Side-chain changes in a nanobody designed against a Kordia DUF4359 protein

The target was a DUF4359 domain-containing protein from Kordia, possibly a single domain of it.

Target sequence: MRLILITIISLITFSVSAQSKDEIIKELESVLKKHCISTQLKNAEIYYNTEEKIFDFGTRYNLRTTKLTYEFAGTAQEPIHMLQFVRDEKPNSSTSFFFDTKKSVYRVLDLIYLLKKLE

Starting nanobody, numbered sequentially: QVQLQESGGGLVQAGGSLRLSCAASGRTDIIKAMGWFRQAPGKEREFVTAIRWSGSITNYADSVKGRFTISRDNAKNTAYLQMNSLKPEDTAVYYCAGTDSDKSPIEALQMYWGQGTQVTVSS

A model of the two together, with the target as the first chain:
Amino acid sequence: MRLILITIISLITFSVSAQSKDEIIKELESVLKKHCISTQLKNAEIYYNTEEKIFDFGTRYNLRTTKLTYEFAGTAQEPIHMLQFVRDEKPNSSTSFFFDTKKSVYRVLDLIYLLKKLE
Amino acid sequence: QVQLQESGGGLVQAGGSLRLSCAASGRTDIIKAMGWFRQAPGKEREFVTAIRWSGSITNYADSVKGRFTISRDNAKNTAYLQMNSLKPEDTAVYYCAGTDSDKSPIEALQMYWGQGTQVTVSS
Repeated sequence: MRLILITIISLITFSVSAQSKDEIIKELESVLKKHCISTQLKNAEIYYNTEEKIFDFGTRYNLRTTKLTYEFAGTAQEPIHMLQFVRDEKPNSSTSFFFDTKKSVYRVLDLIYLLKKLE
Repeated sequence: QVQLQESGGGLVQAGGSLRLSCAASGRTDIIKAMGWFRQAPGKEREFVTAIRWSGSITNYADSVKGRFTISRDNAKNTAYLQMNSLKPEDTAVYYCAGTDSDKSPIEALQMYWGQGTQVTVSS
């Protein structure tokens, strides 16, 4: 019984780790399709290289050297919620993608931080 | 390469006025719109207003409508923010921003930022 339990626990641990990366990407793609307005990112197929920390949706970002931030533009009547990518080597410029809600931008930020934490 | 430099910030009494300037240099031919954002202590950066380089279409945050006016001088590659009837809640670092599009983007928007100028409105 004890040997069988250890074997089962090992299998559960391995499955959760593999599904965690794929689950993060699947959730990220779902949030983007639902809430992103910018079609370049909305319809992207996401790839992530865990060892190099490369986030790739057709454009490649090294998460070690890229800051992601939320910015608000527009008005209460016409809100514009932005996800910004700022590369460390070009701190005076950014690439911005538009979203329908502030909450969805922060959800994307959270999911990308979860990817960055993977080993 | 686009460089933006703000000027005109400072300390002013409530009810007073300030005029901010943002001068663009470098590859100014790629700039299609310029605008202003602000960040108050402990708050996220927020949009204030923008003006298209090609025309007069402007957009104002509700909190500044009727008090702030954006304008441009294309010959000097400069945008101006006239701030009237200033309130303590207008206290912030004001950032100039330039963009490579003046339309609602379906694709990604490239943005260029100044370093900011402090505006402080005392009661």

All structures and binding effects described here, however plausible, were computed rather than measured.

The first trial combined p.Asn59Glu in CDR2 with p.Ala108Gly in CDR3, and predicted binding was weaker than for the starting design. Asn59 had rested against target Thr75, whereas glutamate found no steady partner. Ala108 had packed against target Phe97, which glycine, lacking the methyl group, only grazed. Either loss could have mattered.

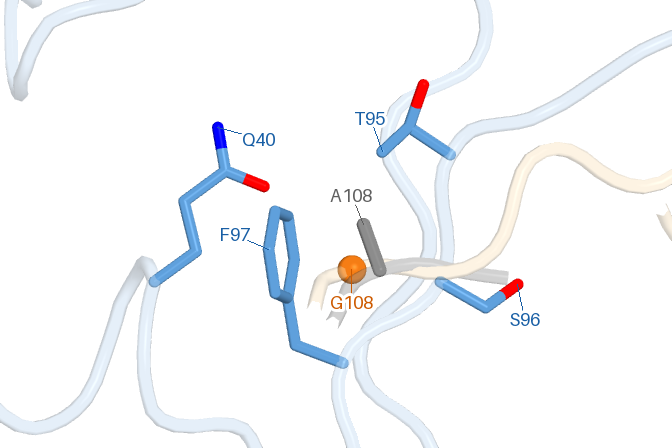
The p.Ala108Gly site with target Gln40, Thr95, Ser96 and Phe97, showing the old side chain in gray, the new in orange and the target in blue. The close-ups each come from a single predicted structure, whose polar contacts are dashed; the description keeps to bonds found in a majority of the models.

With p.Pro105Ile and p.Gln110Thr, both in CDR3, the modelled grip was looser than before. Isoleucine preserved proline's contact with target Phe98, but the shorter threonine lost glutamine's hydrogen bond and packing with target Thr95. The binder's Met111 also left target Met82. The starting design remained the running best.

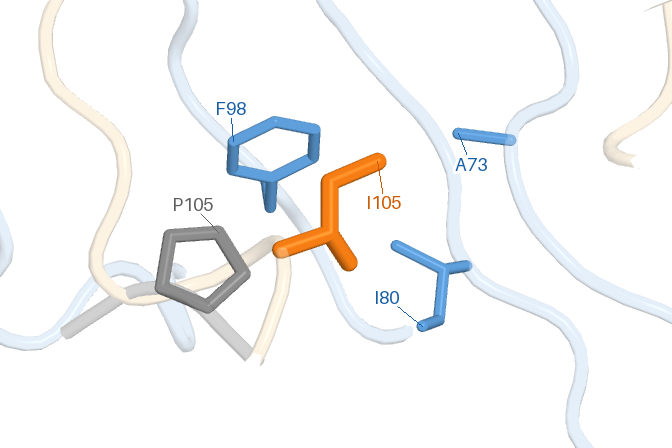
The p.Pro105Ile site with target Ala73, Ile80 and Phe98.

Adopting p.Ile106Ser and p.Glu107Val in CDR3 was predicted to hold the target more tightly. Ser106 gave up isoleucine's packing against target Thr39 but kept their backbone pairing and added a second hydrogen bond to that residue. Val107, like the glutamate, only brushed the target, while framework Phe37 gained contact with target Glu71. A small polar residue may have suited this loop, although neither change was tested alone. Both were carried forward.

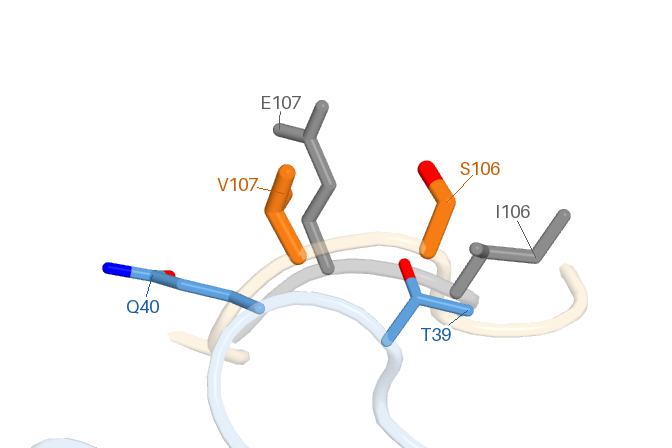
The p.Ile106Ser and p.Glu107Val sites with target Thr39 and Gln40.

The binder bearing the CDR3 changes p.Lys103Tyr and p.Leu109Trp performed like the running best in the predictions. Neither lysine nor tyrosine at 103 engaged the target steadily. Trp109 reproduced leucine's backbone hydrogen bond with target Ser96 and its packing against Phe98, so the larger ring reached no new partner. The running best was unchanged.

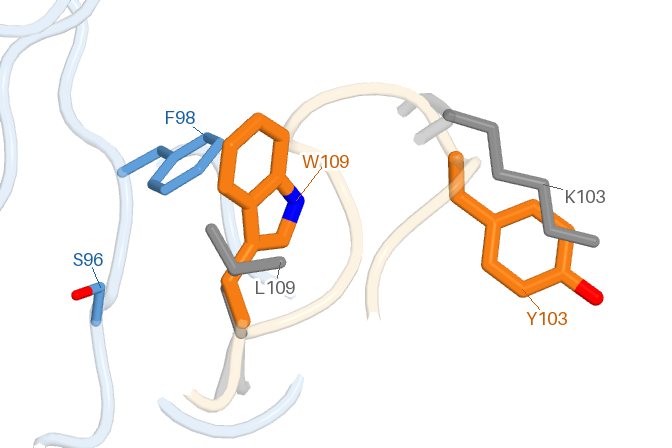
The p.Leu109Trp and p.Lys103Tyr sites with target Ser96 and Phe98.

Against the running best, p.Ser54Asp, p.Ile57Thr and p.Leu109Trp together gave roughly equivalent predicted binding. The two CDR2 positions had no lasting target contact before or after. Tryptophan again matched leucine's contacts, although the binder's Met111 lost touch with target Met82. None of the three was retained.

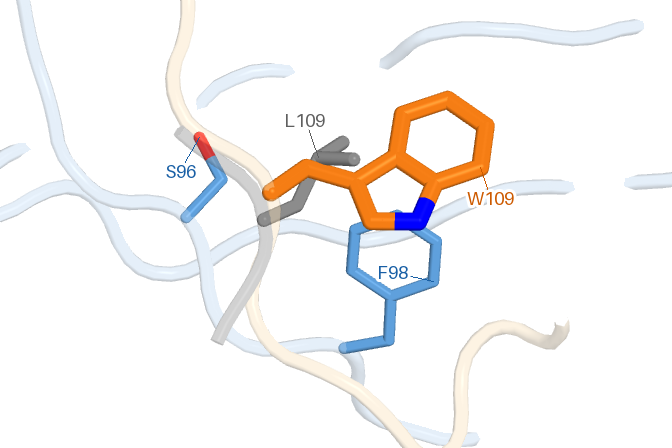
The p.Leu109Trp site with target Ser96 and Phe98.

The variant with p.Val107Asn and p.Met111Tyr had a looser computed grip. Tyr111, in CDR3, kept methionine's backbone bond with target Ser94 and contact with Met82, and also reached Ser96. Asn107 remained marginal, skimming target Ser38. These contacts did not explain the decline.

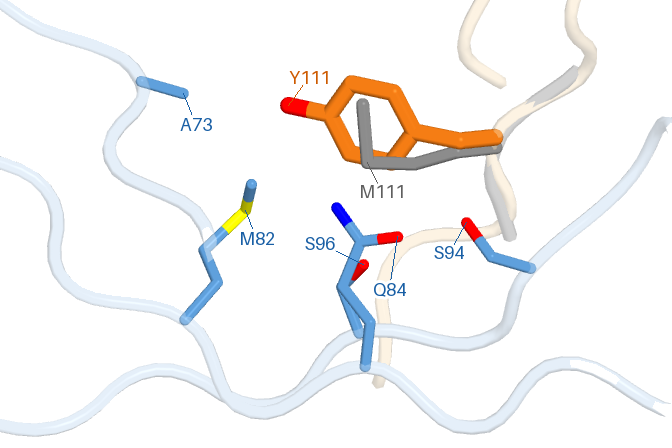
The p.Met111Tyr site with target Ala73, Met82, Gln84, Ser94 and Ser96.

If p.Ala108Val and p.Tyr112Arg were adopted, the target was expected to be held far more weakly. Val108 added target Gln40 to alanine's Phe97 contact, but Arg112, late in CDR3, lost tyrosine's packing against target Ser93. The binder's Ser106 also lost its second bond to target Thr39, possibly because the branched valine disturbed the loop.

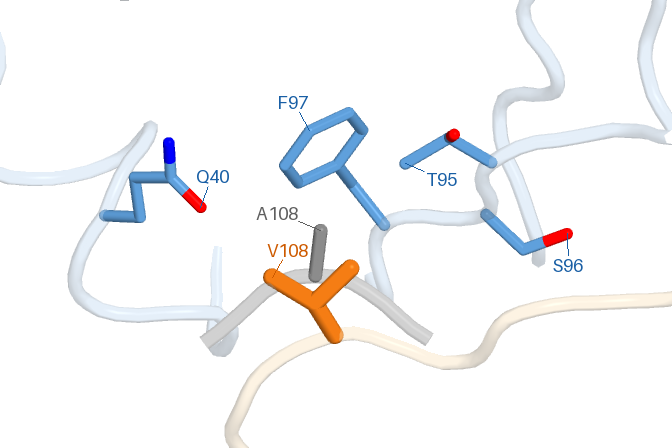
The p.Ala108Val site with target Gln40, Thr95, Ser96 and Phe97.

The binder bearing p.Pro105Met, p.Ala108Ser and p.Gln110Thr was predicted to underperform the running best. Met105 extended beyond target Phe98 to Ile37 and Ile80 and bonded through its backbone to Ser38, while Ser108 hydrogen-bonded to target Gln40. Thr110, however, lost glutamine's bonds to target Thr95 and the Ser94 backbone. That loss, or the loss of proline's rigidity, may have outweighed the gains.

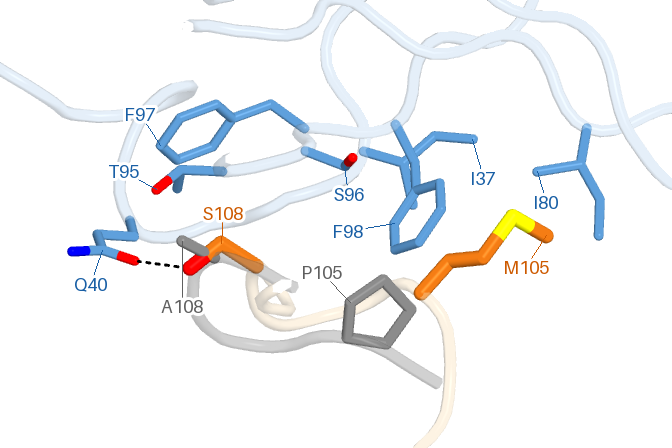
The p.Ala108Ser and p.Pro105Met sites with target Ile37, Gln40, Ile80, Phe97 and Phe98.

Compared with the running best, p.Ser106Val with p.Val107Phe gave much weaker predicted binding. Val106 kept the backbone pairing with target Thr39 but lacked the second hydrogen bond, as isoleucine had. Phe107 made only glancing contact with target Ser38 and Phe98, probably leaving its hydrophobic ring poorly buried.

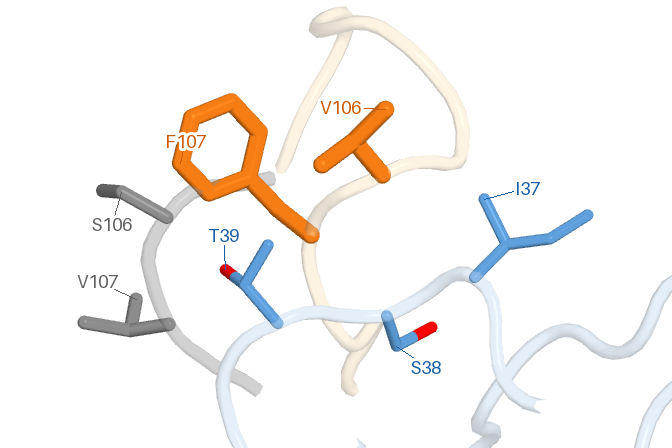
The p.Ser106Val and p.Val107Phe sites with target Ile37, Ser38 and Thr39, the old binder laid onto the new pose.

The modelled grip of the p.Ser106Asn, p.Val107Ile and p.Ala108Phe variant was looser than before. Asn106 preserved both bonds to target Thr39, Ile107 stayed peripheral, and Phe108 spread from target Phe97 to Gln40 and Thr95. No lost contact accounted for the result, although the ring may have crowded a site sized for alanine.

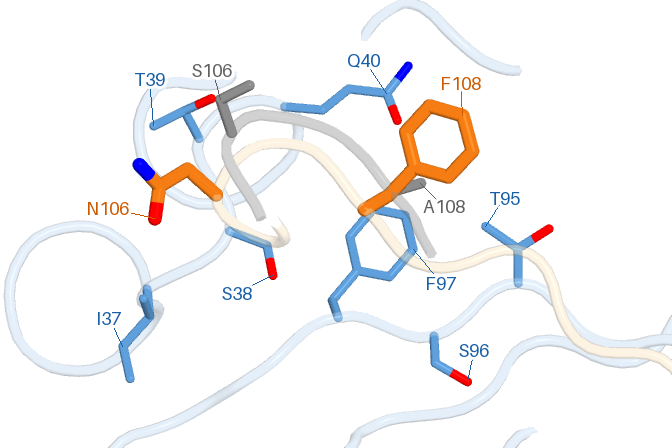
The p.Ala108Phe and p.Ser106Asn sites with target Thr39, Gln40, Thr95 and Phe97.

Adopting p.Leu109Ile and p.Tyr112Leu was predicted to weaken the hold on the target. Ile109 retained leucine's contacts with target Ser96 and Phe98, but Leu112 scarcely reached target Ser93, where the tyrosine had lain. The binder's Met111 and Trp113 also lost packing against target Met82 and Ser93, respectively, suggesting that this end of CDR3 had loosened.

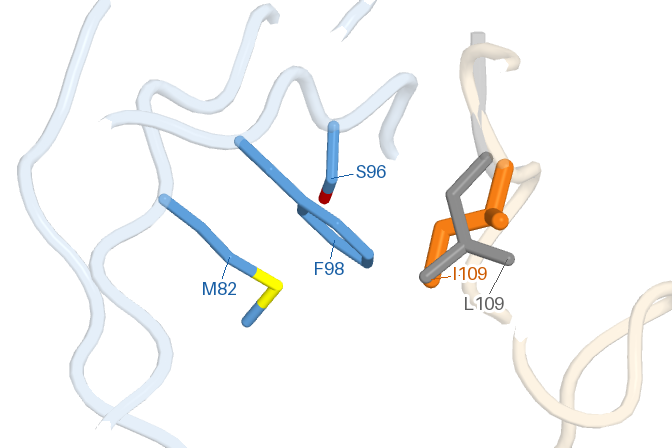
The p.Leu109Ile site with target Met82, Ser96 and Phe98.

The binder bearing p.Ala108Met, p.Leu109Asn and p.Met111Leu fell far below the running best in the predictions. The original residues had contacted target Phe97, Phe98 and Met82, respectively. The variant could not be placed reliably on the target, so its contacts were unknown. Altering three hydrophobic contacts at once, one to a polar amide, may have been too disruptive.

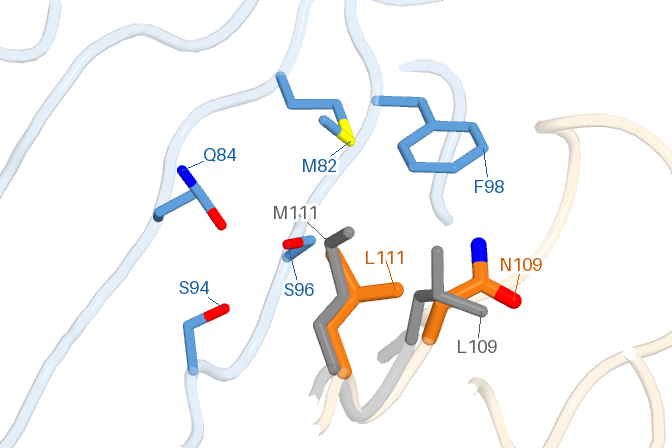
The p.Met111Leu and p.Leu109Asn sites with target Met82, Ser94, Ser96 and Phe98.

Relative to the running best, p.Pro105Phe with p.Gln110Leu bound far more weakly in the model. Phe105 kept target Phe98, reached Ile80 and formed a backbone bond to Ser38. Leucine's nonpolar side chain could not replace the hydrogen bonds from Gln110 to target Ser94 and Thr95. Framework Phe37 and Trp113 each lost a contact as well.

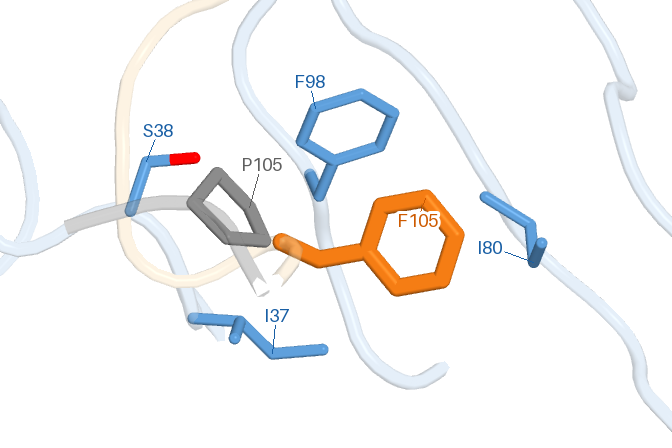
The p.Pro105Phe site with target Ile37, Ser38, Ile80 and Phe98.

The variant with p.Pro105Leu, p.Ala108Ile and p.Gln110Asn had a much looser predicted grip. Leu105 lost proline's contact with target Phe98, while Ile108 touched target Gln40 as well as Phe97. The shorter amide of Asn110 still bonded to target Thr95 but no longer to Ser94. Because Pro105 and Gln110 were always replaced together, their contributions could not be separated.

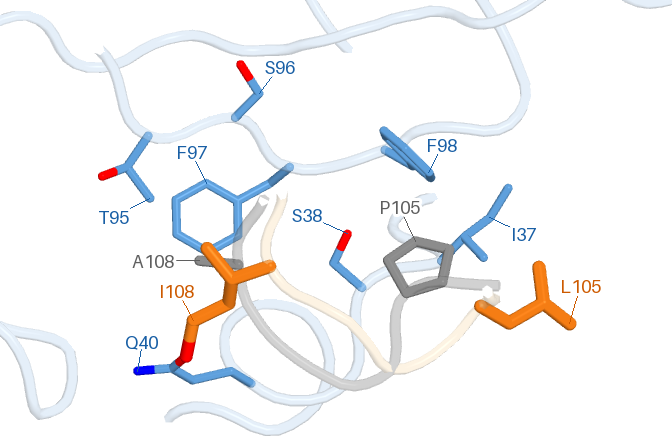
The p.Ala108Ile and p.Pro105Leu sites with target Ile37, Ser38, Gln40, Phe97 and Phe98.

With p.Val107Leu, p.Ala108Val and p.Tyr112Phe adopted, the target was expected to be held much more weakly. Leu107 lost even valine's light contacts, and Val108 lay against target Phe98 instead of Phe97, suggesting a shifted loop. Phe112 preserved the contact with target Ser93. Every variant replacing Ala108 had fared worse, although each carried other changes too.

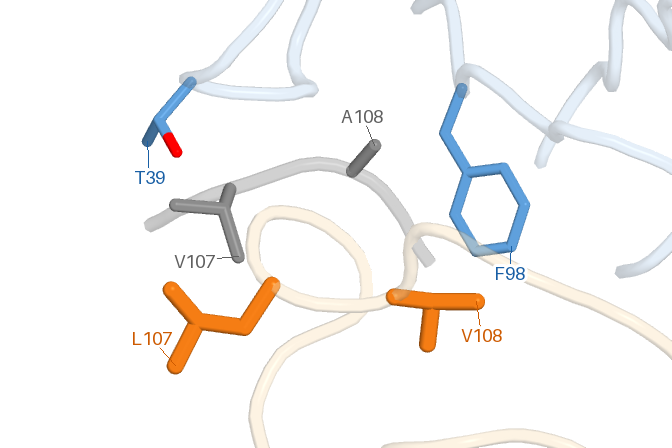
The p.Ala108Val and p.Val107Leu sites with target Thr39 and Phe98, the old binder laid onto the new pose.

The binder bearing p.Ser106Arg and p.Leu109Ala was computed to perform like the running best, which stayed in place. Arg106 kept one bond to target Thr39, and its backbone pairing moved to Gln40. Even alanine at 109 retained the contacts with target Ser96 and Phe98, suggesting that the backbone bond mattered more there than side-chain size.

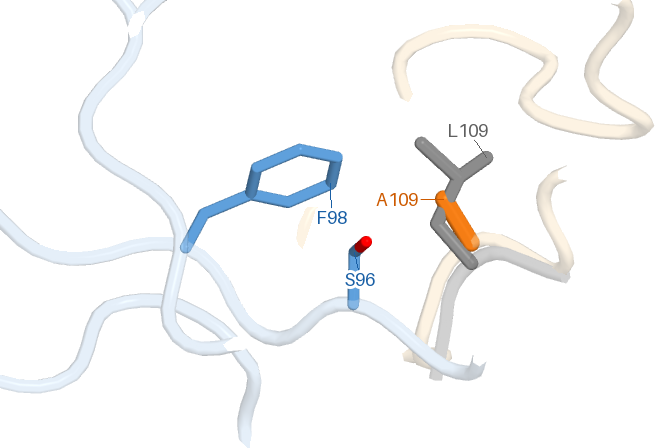
The p.Leu109Ala site with target Ser96 and Phe98.

Against the running best, p.Lys103Tyr, p.Ser104Asp and p.Leu109Trp gave stronger predicted binding. Unlike lysine, Tyr103 hydrogen-bonded to the backbone of target Ala73 and leaned on Ile80, while Trp109 kept leucine's contacts. Only p.Ser104Asp distinguished this variant from the neutral fourth trial, so it made the difference in this background. Aspartate, like serine, had no steady target contact, and may have shaped CDR3 so that the tyrosine could engage. All three were carried forward.

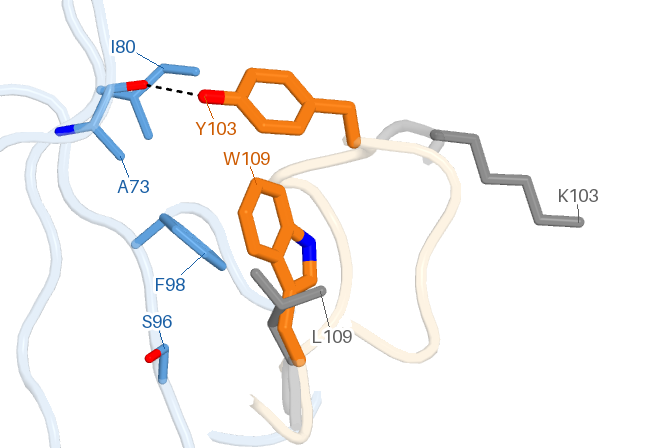
The p.Leu109Trp and p.Lys103Tyr sites with target Ala73, Ile80, Ser96 and Phe98.

With p.Trp53Ser and p.Tyr112His, the modelled grip was tighter than before. Position 53, in CDR2, had no stable target contact with either residue. His112 replaced tyrosine's packing against target Ser93 with a hydrogen bond, plausibly a good match between a polar ring and a hydroxyl. Framework Phe47 gained target Thr75, and Gln110 traded its bond to target Ser94 for packing against Thr95. Both changes were retained, their separate effects unresolved.

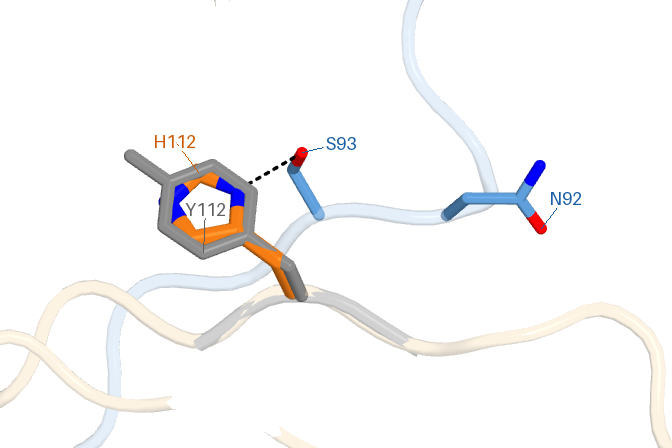
The p.Tyr112His site with target Asn92 and Ser93.

The overall best design carried p.Trp53Ser, p.Lys103Tyr, p.Ser104Asp, p.Ile106Ser, p.Glu107Val, p.Leu109Trp and p.Tyr112His. It was predicted to bind far better than the starting design, with a confidently modelled interface.

Final sequence: QVQLQESGGGLVQAGGSLRLSCAASGRTDIIKAMGWFRQAPGKEREFVTAIRSSGSITNYADSVKGRFTISRDNAKNTAYLQMNSLKPEDTAVYYCAGTDSDYDPSVAWQMHWGQGTQVTVSS

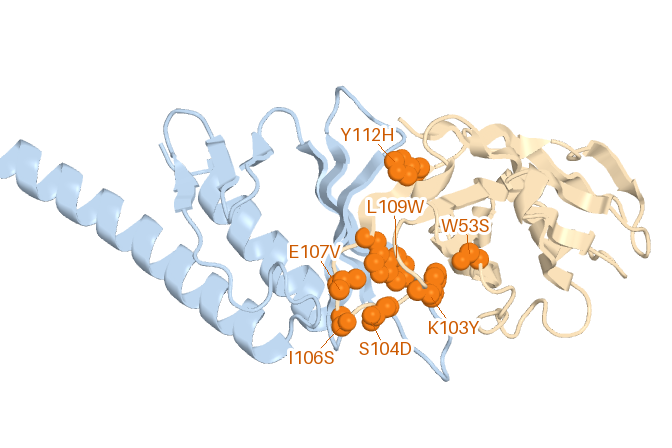
The final complex, with the target pale blue, the binder pale orange and side chains differing from the start as orange spheres.

Overall, the predictions favored a binder whose backbone at 109, 111 and 113 paired with target Ser96, Ser94 and Asn92, and at 106 with target Thr39. Around this, they favored proline at 105 against target Phe98, a small alanine at 108 against Phe97 and a flexible methionine at 111 against Met82. Polar side chains suited the target's hydroxyls, with Gln110 bonding to Thr95 and His112 to Ser93. Position 106 did best with serine, 109 tolerated sizes from alanine to tryptophan, and Tyr103 reached target Ala73 and Ile80 when accompanied by Asp104. Outside CDR3, Phe37, Phe47 and Asn59 covered target Glu71 and Ala73 through Thr75, while Arg45 formed a salt bridge with Glu71.

The predictions disfavored glycine or larger residues at 108, replacing Pro105 and Gln110 together, branched hydrophobic residues at 106, and arginine or leucine at 112. Each of these preferences was inferred from combined changes, and extra contacts alone did not ensure better predicted binding.